# Tuning a minibinder against an Archangiaceae phospholipase D-like protein

The starting design was a 69-residue minibinder, and its target was a phospholipase D-like domain-containing protein from Archangiaceae, possibly just one domain of it.

Target sequence: MNLTLLNTDETISKLVSLIKNARKQVLLVSPYVTLGREDRIGQAIRAALNNKVSVTLIFRLDDDFQALVRTYSEYLEELTARGLLIRVLPKLHAKLYWSESEVIISSLNLLSSSFLSSIEVGLWSQEPADVALVRKFIGQEIEPHLLSGEDIKKRAATNAGGDTHSTRSAKQTERSRAPVAMQGVCIRCATGIALNPEKPYCWNDFQKWAEYENADYEDRFCHGCGKEFPATMNKPLCRSCYRRVVG

Starting binder: MKEFLEKAVLIKLPSGIYVWYSDENGLLVLAESEEELARKLVRAVRAMGEEVTLEEMREYVERKRKEMQ

Co-folded model of the target and the binder:
């Protein structure tokens, strides 16, 4: 392989150019994604879609729909209305950015604040053999695990009877007036947020958490009551709050 | 072209949110009502270069909802 080593700023710049230079297809593999209208990467995706480039975003979806709802922002919805395609699989941790002409292997997730708050590394190549090698890896190691519509339907059914409140929209005000809307706190900084075990971080701390991607990373506060508790993304509630919320 | 509509899955989460997904092309739509879903699907399908009316999409959404039984 003929790889160029990139620092954080160089990785972001090369990713933007990879998307802008594409004429046929872009595959963006990242476990976690939060794309905003202010982000250079999100803007590059919009431009590529406007130029009729095929853009597919491949991200992580485990047994609940928490990641899907967290990812599906107003801007991501706008991009899908412009033709952005979405595929999902469980247990994804790879970050691979590919076009017909360039490839990047990186630590960088597609998060709106990732380039501002973390040290990242990238490996870039435009050699046809390297582009083909990474495309082959995606086909062999990622694509066999992509969830079908039936797989997604089955996973949604496993939450039947459960109350998975995972929606973000302009209508959040109406939902916070619902009988089940409760106050919770961010498990890292204790700021007040809606009580939702699937979204136990405020926006800022979620972005920071996603840079490390450790669902068992111990933070400081119970999402339900705000008392000191080694809460994690996987276990955001202390025992008493878990019983009260889940029952 | 409309084959991907026939093969798509429609799911209603306990929260009342509709999730519509076509694994044939990777098109994903979330909506809070059947009417919103129909409107969003019209936009998405037209963005792919296909012609569809809102009334056709409303009828499609109603048919898919009945299949969820």
């Amino acid at each position: 392989m003929n790889l160029t080593l990139l620092n954080t700023d160089e990785t972001i710049s090369k990713l933007v150019s990879l998307i802008k230079n594409a004429r046929k297809q872009v595959l963006l593999v990242s476990p976690y994604v939060t794309l905003g209208r202010e982000d250079r990467i999100g803007q590059a995706i919009r431009a590529a879609l406007n130029n009729k480039v095929s853009v597919t975003l491949i991200f992580r979806l485990d047994d609940d729909f928490q990641a899907l709802v967290r990812t599906y922002s107003e801007y991501l919805e706008e991009l899908t209305a412009r033709g952005l395609l979405i595929r999902v699989l469980p247990k994804l941790h790879a970050k691979l950015y590919w076009s017909e002409s360039e490839v990047i292997i990186s630590s960088l997730n597609l998060l709106s604040s990732s380039f501002l708050s973390s040290i990242e590394v990238g490996l870039w190549s435009q050699e046809p053999a390297d582009v083909a090698l990474v495309r082959k890896f995606i086909g062999q190691e990622i694509e066999p695990h992509l969830l079908s519509g039936e797989d997604i339907k089955k996973r949604a059914a496993t939450n039947a009877g459960g109350d998975t409140h995972s929606t973000r929209s302009a209508k959040q005000t109406e939902r916070s007036r619902a009988p089940v809307a409760m106050q919770g706190v961010c498990i890292r900084c204790a700021t007040g947020i809606a009580l939702n075990p699937e979204k136990p971080y405020c926006w800022n701390d979620f972005q920071k958490w996603a840079e490390y991607e450790n669902a068992d990373y111990e933070d400081r506060f119970c999402h339900g009551c705000g008392k000191e508790f080694p809460a994690t993304m996987n276990k955001p509630l202390c025992r008493s709050c878990y019983r009260r919320v889940v029952g | 072209m409309k084959e991907f509509l026939e093969k798509a899955v429609l799911i209603k989460l306990p929260s009342g949110i509709y999730v519509w997904y076509s694994d044939e092309n990777g098109l994903l739509v979330l909506a809070e009502s059947e009417e919103e879903l129909a409107r969003k699907l019209v936009r998405a399908v037209r963005a792919m270069g296909e012609e569809v009316t809102l009334e056709e999409m409303r009828e499609y959404v109603e048919r898919k909802r009945k299949e969820m039984q």

All structures here were modelled, and every verdict on binding came from computation rather than experiment.

The binder laid its three strands against the target. Gly26, in the third strand, paired backbone to backbone with the target's Ile86, while Tyr21, in the second, hydrogen-bonded to the Ile86 backbone and to Arg87. The binder's Val9, Ile11 and Asp23 met the target between Ser148 and Ala156, and its Leu28 and Leu30 rested on Tyr72. From the binder's second helix, Lys40 formed a salt bridge with the target's Glu77.

## Trial 1: L28F

L28F made a poorer predicted binder. Leu28 had packed against the target's Tyr72 and Ile86. Phenylalanine kept Ile86 and a backbone hydrogen bond to Tyr72, and reached Leu68, Val88 and Ile152, but it no longer packed on Tyr72 and the binder moved. The ring may have been too bulky to fit without displacing its surroundings.

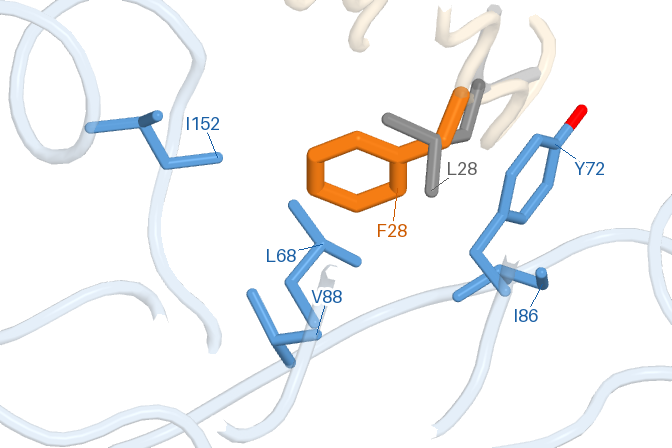
L28F among the target's Leu68, Tyr72, Ile86, Val88 and Ile152, with the old side chain gray, the new one orange and target residues blue. Throughout, dashed lines are the polar contacts of just the one model drawn; the text counts only contacts that most of the models share.

## Trial 2: M48R

Computed binding went up with M48R. Met48, in the second helix, had made no lasting contact, whereas arginine hydrogen-bonded to the backbone of the target's Thr80 as the pose adjusted. Thr80 lies near the end of a helix, where exposed carbonyl oxygens probably suit a long, positively charged donor. This design became the current lead.

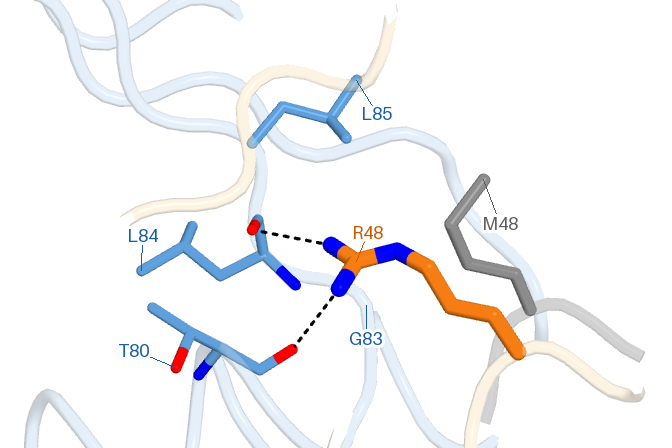
M48R beside the target's Thr80, Gly83, Leu84 and Leu85.

## Trial 3: L30F/K40H/A47K

L30F/K40H/A47K sent computed binding sharply down. In the current lead, Leu30 touched the target's Val69 and Tyr72, Lys40 paired with Glu77, and Ala47 sat against Ala81. The variant could not be placed reliably on the target. Crowding or a lost charge pair could have been responsible, but no single substitution could be blamed.

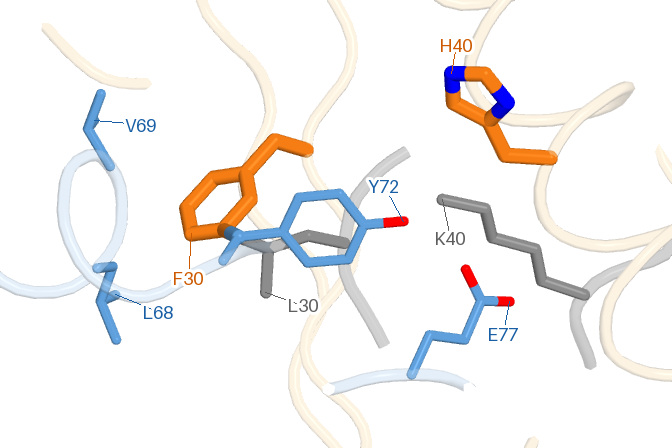
L30F and K40H with the target's Leu68, Val69, Tyr72 and Glu77.

## Trial 4: E24I/A44I/V45I

E24I/A44I/V45I gave a better predicted binder, and all three substitutions were kept. Only position 44, in the second helix, gained a contact: isoleucine reached the target's Ala81, where alanine had made no steady contact. Loop position 24 and helix position 45 had no consistent target partner before or after. The added hydrophobic packing was a plausible cause, though this trial could not separate the three.

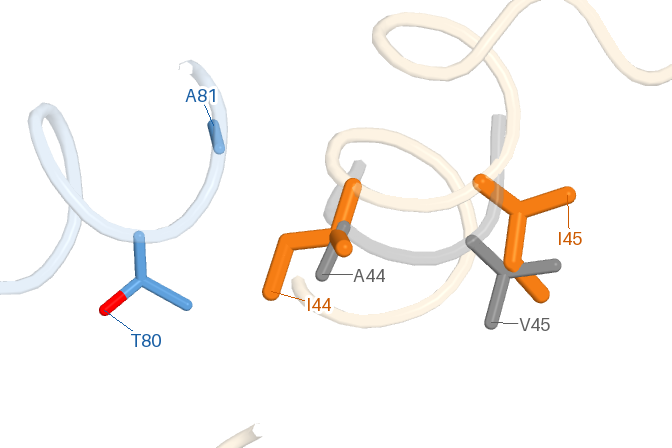
A44I and V45I near the target's Thr80 and Ala81.

## Trial 5: N25I

With N25I, computed binding rose, and the substitution joined the current lead. This loop position only grazed the target's Leu85, whether as asparagine or isoleucine. A nonpolar neighbour might suit that leucine better, but the contacts did not explain the gain.

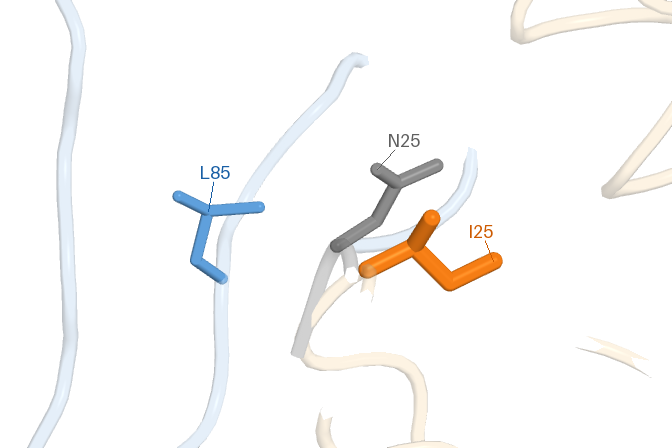
N25I next to the target's Leu85.

## Trial 6: L13M

L13M left computed binding essentially unchanged. Leu13, in the first strand, lay against the target's Phe65. Methionine kept that contact and extended to Gln66 and Val69, so touching more of the target brought no evident benefit. Leucine stayed.

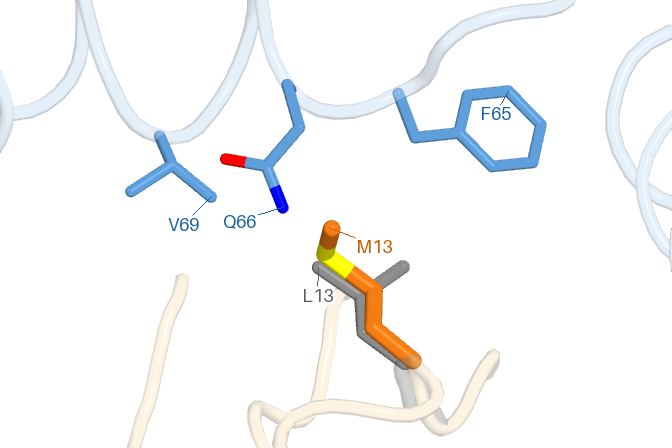
L13M with the target's Phe65, Gln66 and Val69.

## Trial 7: L28I

L28I produced a poorer predicted binder. By now Leu28 nestled among the target's Leu68, Tyr72 and Ile86, and isoleucine let go of Tyr72. The binder shifted, pulling its Ile17 off the target's Val69 and its Val19 off Leu68. Since phenylalanine had also lost that Tyr72 packing, leucine's shape seemed to matter beyond its hydrophobicity.

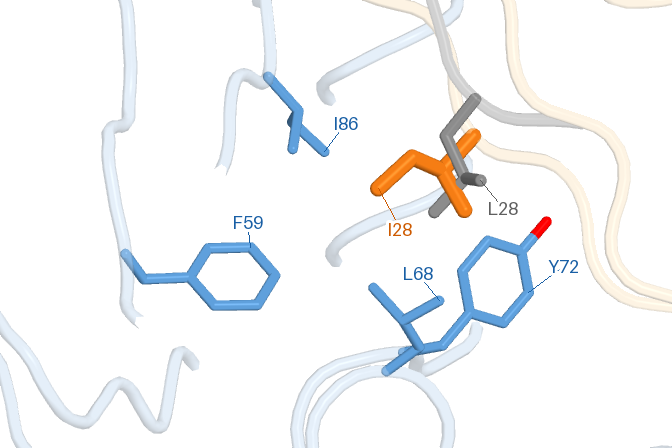
L28I among the target's Phe59, Leu68, Tyr72 and Ile86.

## Trial 8: L13S/K40R/R48Q

Computed binding fell steeply with L13S/K40R/R48Q. Leu13 had covered the target's Phe65, Lys40 had paired with Glu77, and Arg48 had come to lie against Gly83 while hydrogen-bonding to the Thr80 and Leu84 backbones. No trustworthy pose emerged for the variant. Serine offers little hydrophobic surface and glutamine lacks arginine's reach and charge, but the individual effects remained unknown.

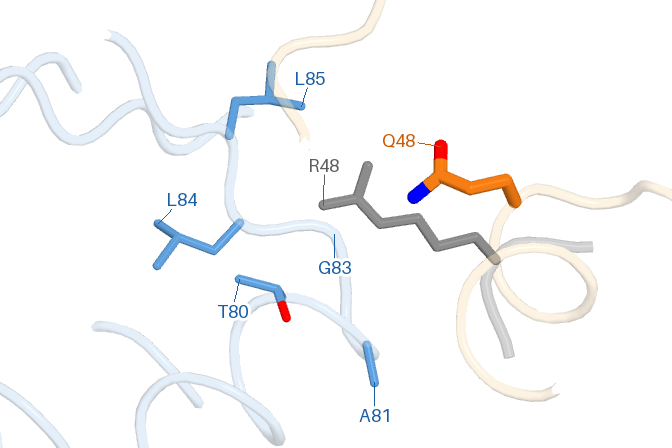
R48Q beside the target's Thr80, Ala81, Gly83, Leu84 and Leu85.

## Trial 9: L27Y

L27Y made a much poorer predicted binder. Leu27, in the third strand, had only brushed the target's Thr80. Tyrosine packed against Leu85, but the binder's Arg48 lost its hydrogen bonds to Thr80 and Leu84, and its Ala47 left Ala81. The large ring apparently gained its contact at the expense of the neighbouring helix.

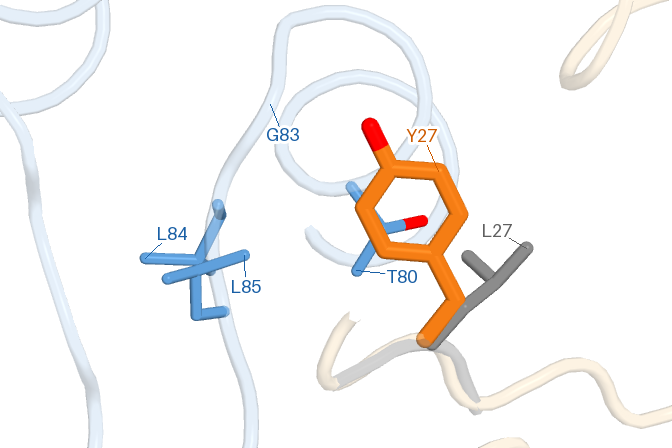
L27Y near the target's Thr80, Gly83, Leu84 and Leu85.

## Trial 10: K40Y

Under K40Y, computed binding dropped a long way. Tyrosine still lay against the target's Glu77 but, being uncharged, could not replace lysine's salt bridge. Farther along the helix, the binder's Arg48 lost touch with Gly83 and the Leu84 backbone. The charge pair may have helped seat the whole helix.

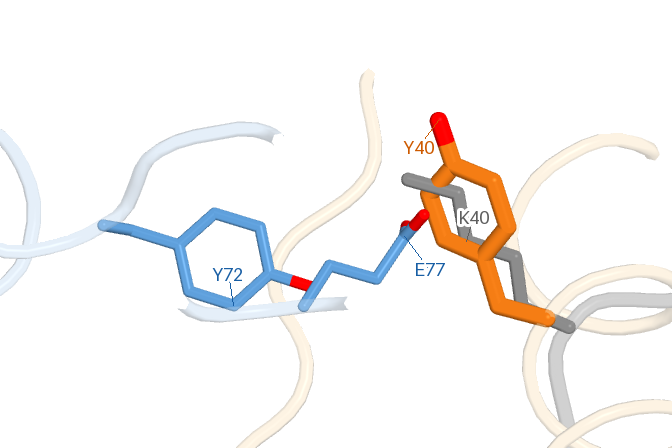
K40Y with the target's Tyr72 and Glu77.

## Trial 11: R48M

R48M, a return to the starting residue, gave a far poorer predicted binder. Arginine's hydrogen bonds to the target's Thr80 and Leu84 vanished, along with its packing on Gly83. Methionine found no stable partner, and the pose changed. Its side chain is long but cannot donate such bonds, which likely explained the loss.

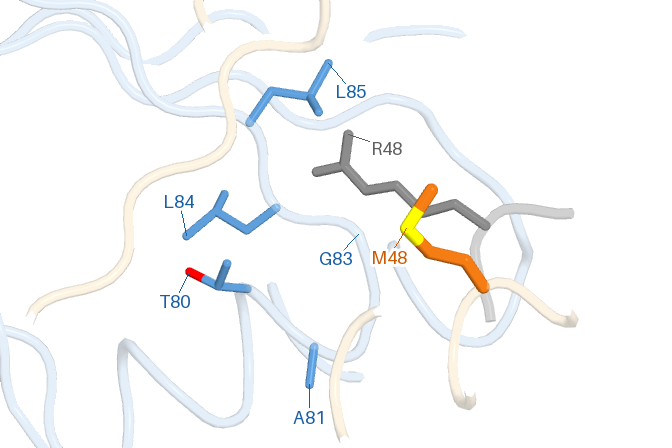
R48M beside the target's Thr80, Ala81, Gly83, Leu84 and Leu85.

## Trial 12: L27M/K40D/R48M

L27M/K40D/R48M drove computed binding far down. Met27 packed on the target's Thr80, which leucine had hardly reached. However, Asp40 replaced the salt bridge with a negative charge close to Glu77, Met48 lost arginine's contacts, and the binder's Ala47 came off Ala81. R48M alone had already been very costly, so any extra penalty from charge repulsion was uncertain.

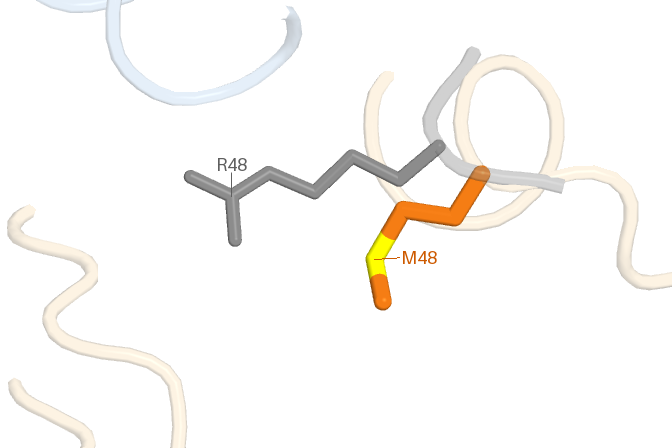
R48M with the old binder laid onto the new pose and no target residue near enough to draw.

## Trial 13: I44V

I44V was a poorer predicted binder than the current lead. Ile44 spanned the target's Glu77 and Ala81, while valine, one carbon smaller, reached only Ala81. Together with alanine's earlier lack of contact, this suggested that the position needed enough length to bridge the gap between the helices.

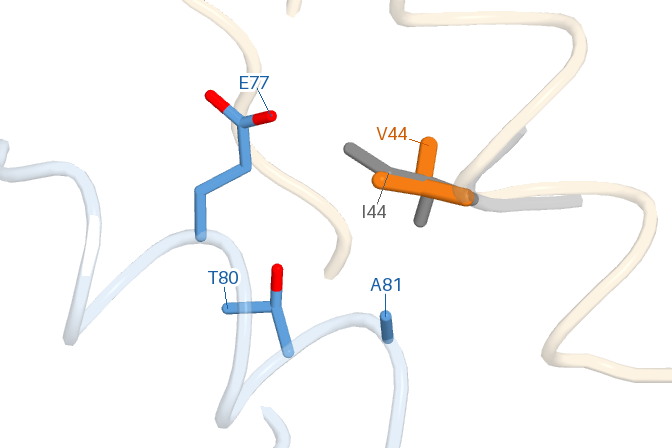
I44V facing the target's Glu77, Thr80 and Ala81.

## Trial 14: V9Y/L28Y/R48L

Computed binding went down heavily with V9Y/L28Y/R48L. Tyr9 added the target's Glu150 to valine's contacts with Gly149 and Lys153. Tyr28 kept leucine's partners, added Phe59 and Leu76, and hydrogen-bonded to the Leu68 backbone. But Leu48 merely skimmed the target where arginine had hydrogen-bonded. The binder also shifted, its Tyr21 losing the bond to Ile86 and its Leu30 leaving Leu68. The new contacts apparently could not offset these losses, though each substitution's share was unclear.

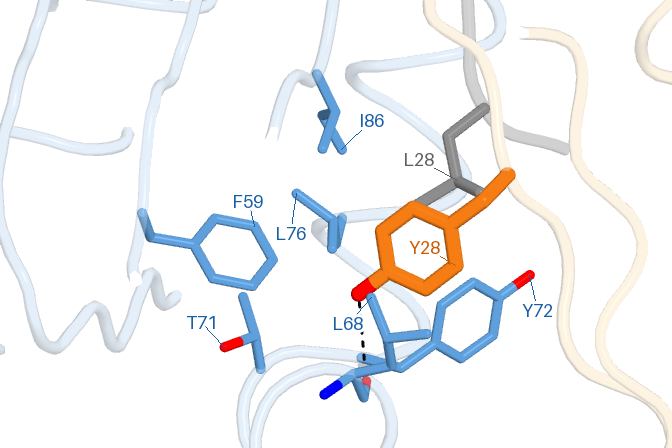
L28Y among the target's Phe59, Leu68, Thr71, Tyr72, Leu76 and Ile86.

## Trial 15: Y21F

Y21F lowered computed binding. Phenylalanine still packed on the target's Ile152 and also touched Gly149, but the hydrogen bonds to the Ile86 backbone and Arg87 disappeared. The binder's Asp23 lost its bond to the Gly149 backbone too. Tyrosine's hydroxyl therefore seemed to earn its place.

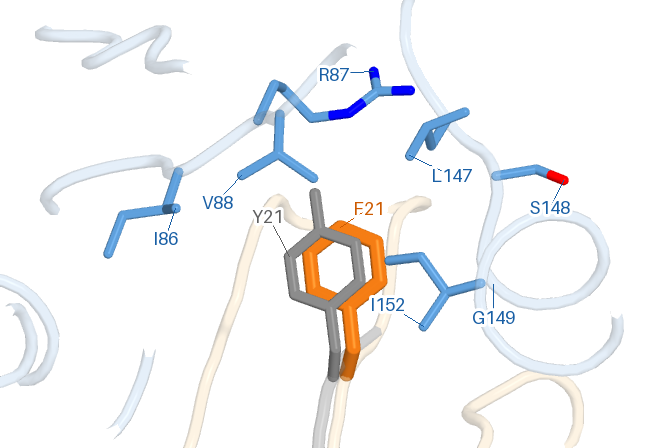
Y21F with the target's Ile86, Arg87, Val88, Leu147, Ser148, Gly149 and Ile152.

## The final design

The best design came from trial 5 and carried E24I/N25I/A44I/V45I/M48R. It was a far better predicted binder than the start, with a confidently modelled interface.

Final binder: MKEFLEKAVLIKLPSGIYVWYSDIIGLLVLAESEEELARKLVRIIRARGEEVTLEEMREYVERKRKEMQ

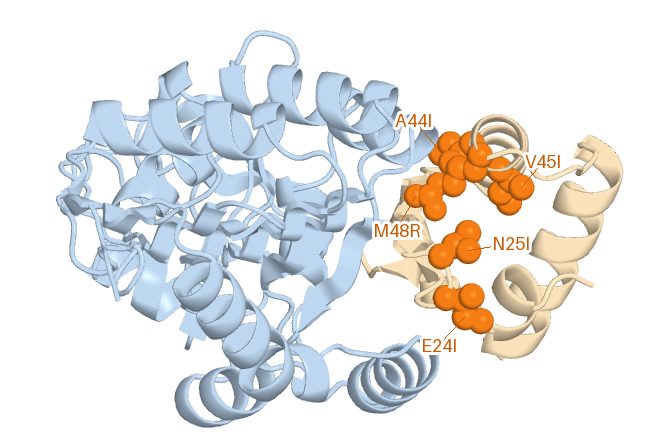
The final complex, with the target pale blue, the binder pale orange and side chains that differ from the start as orange spheres.

## What this target wants

The predictions favored a strand pairing between the binder's Gly26 and the target's Ile86, flanked by well-fitted hydrophobic side chains. Leucine was preferred at binder position 28, against the target's Leu68, Tyr72 and Ile86. Position 21 called for tyrosine, combining packing with hydrogen bonds, while position 13 accepted leucine or methionine over Phe65. Isoleucine was favored at loop position 25, for unclear reasons.

Along the binder's second helix, the predictions favored lysine at 40 opposite Glu77, which Arg43 also paired with in the final model. They preferred isoleucine at 44 over Glu77 and Ala81, and arginine at 48 to bond with the Thr80 and Leu84 backbones.

The things to avoid were aromatic rings at 27 or 28, a shorter side chain at 44, and losing the hydroxyl at 21 or the positive side chains at 40 and 48. Extra contacts were no bargain when they displaced existing ones.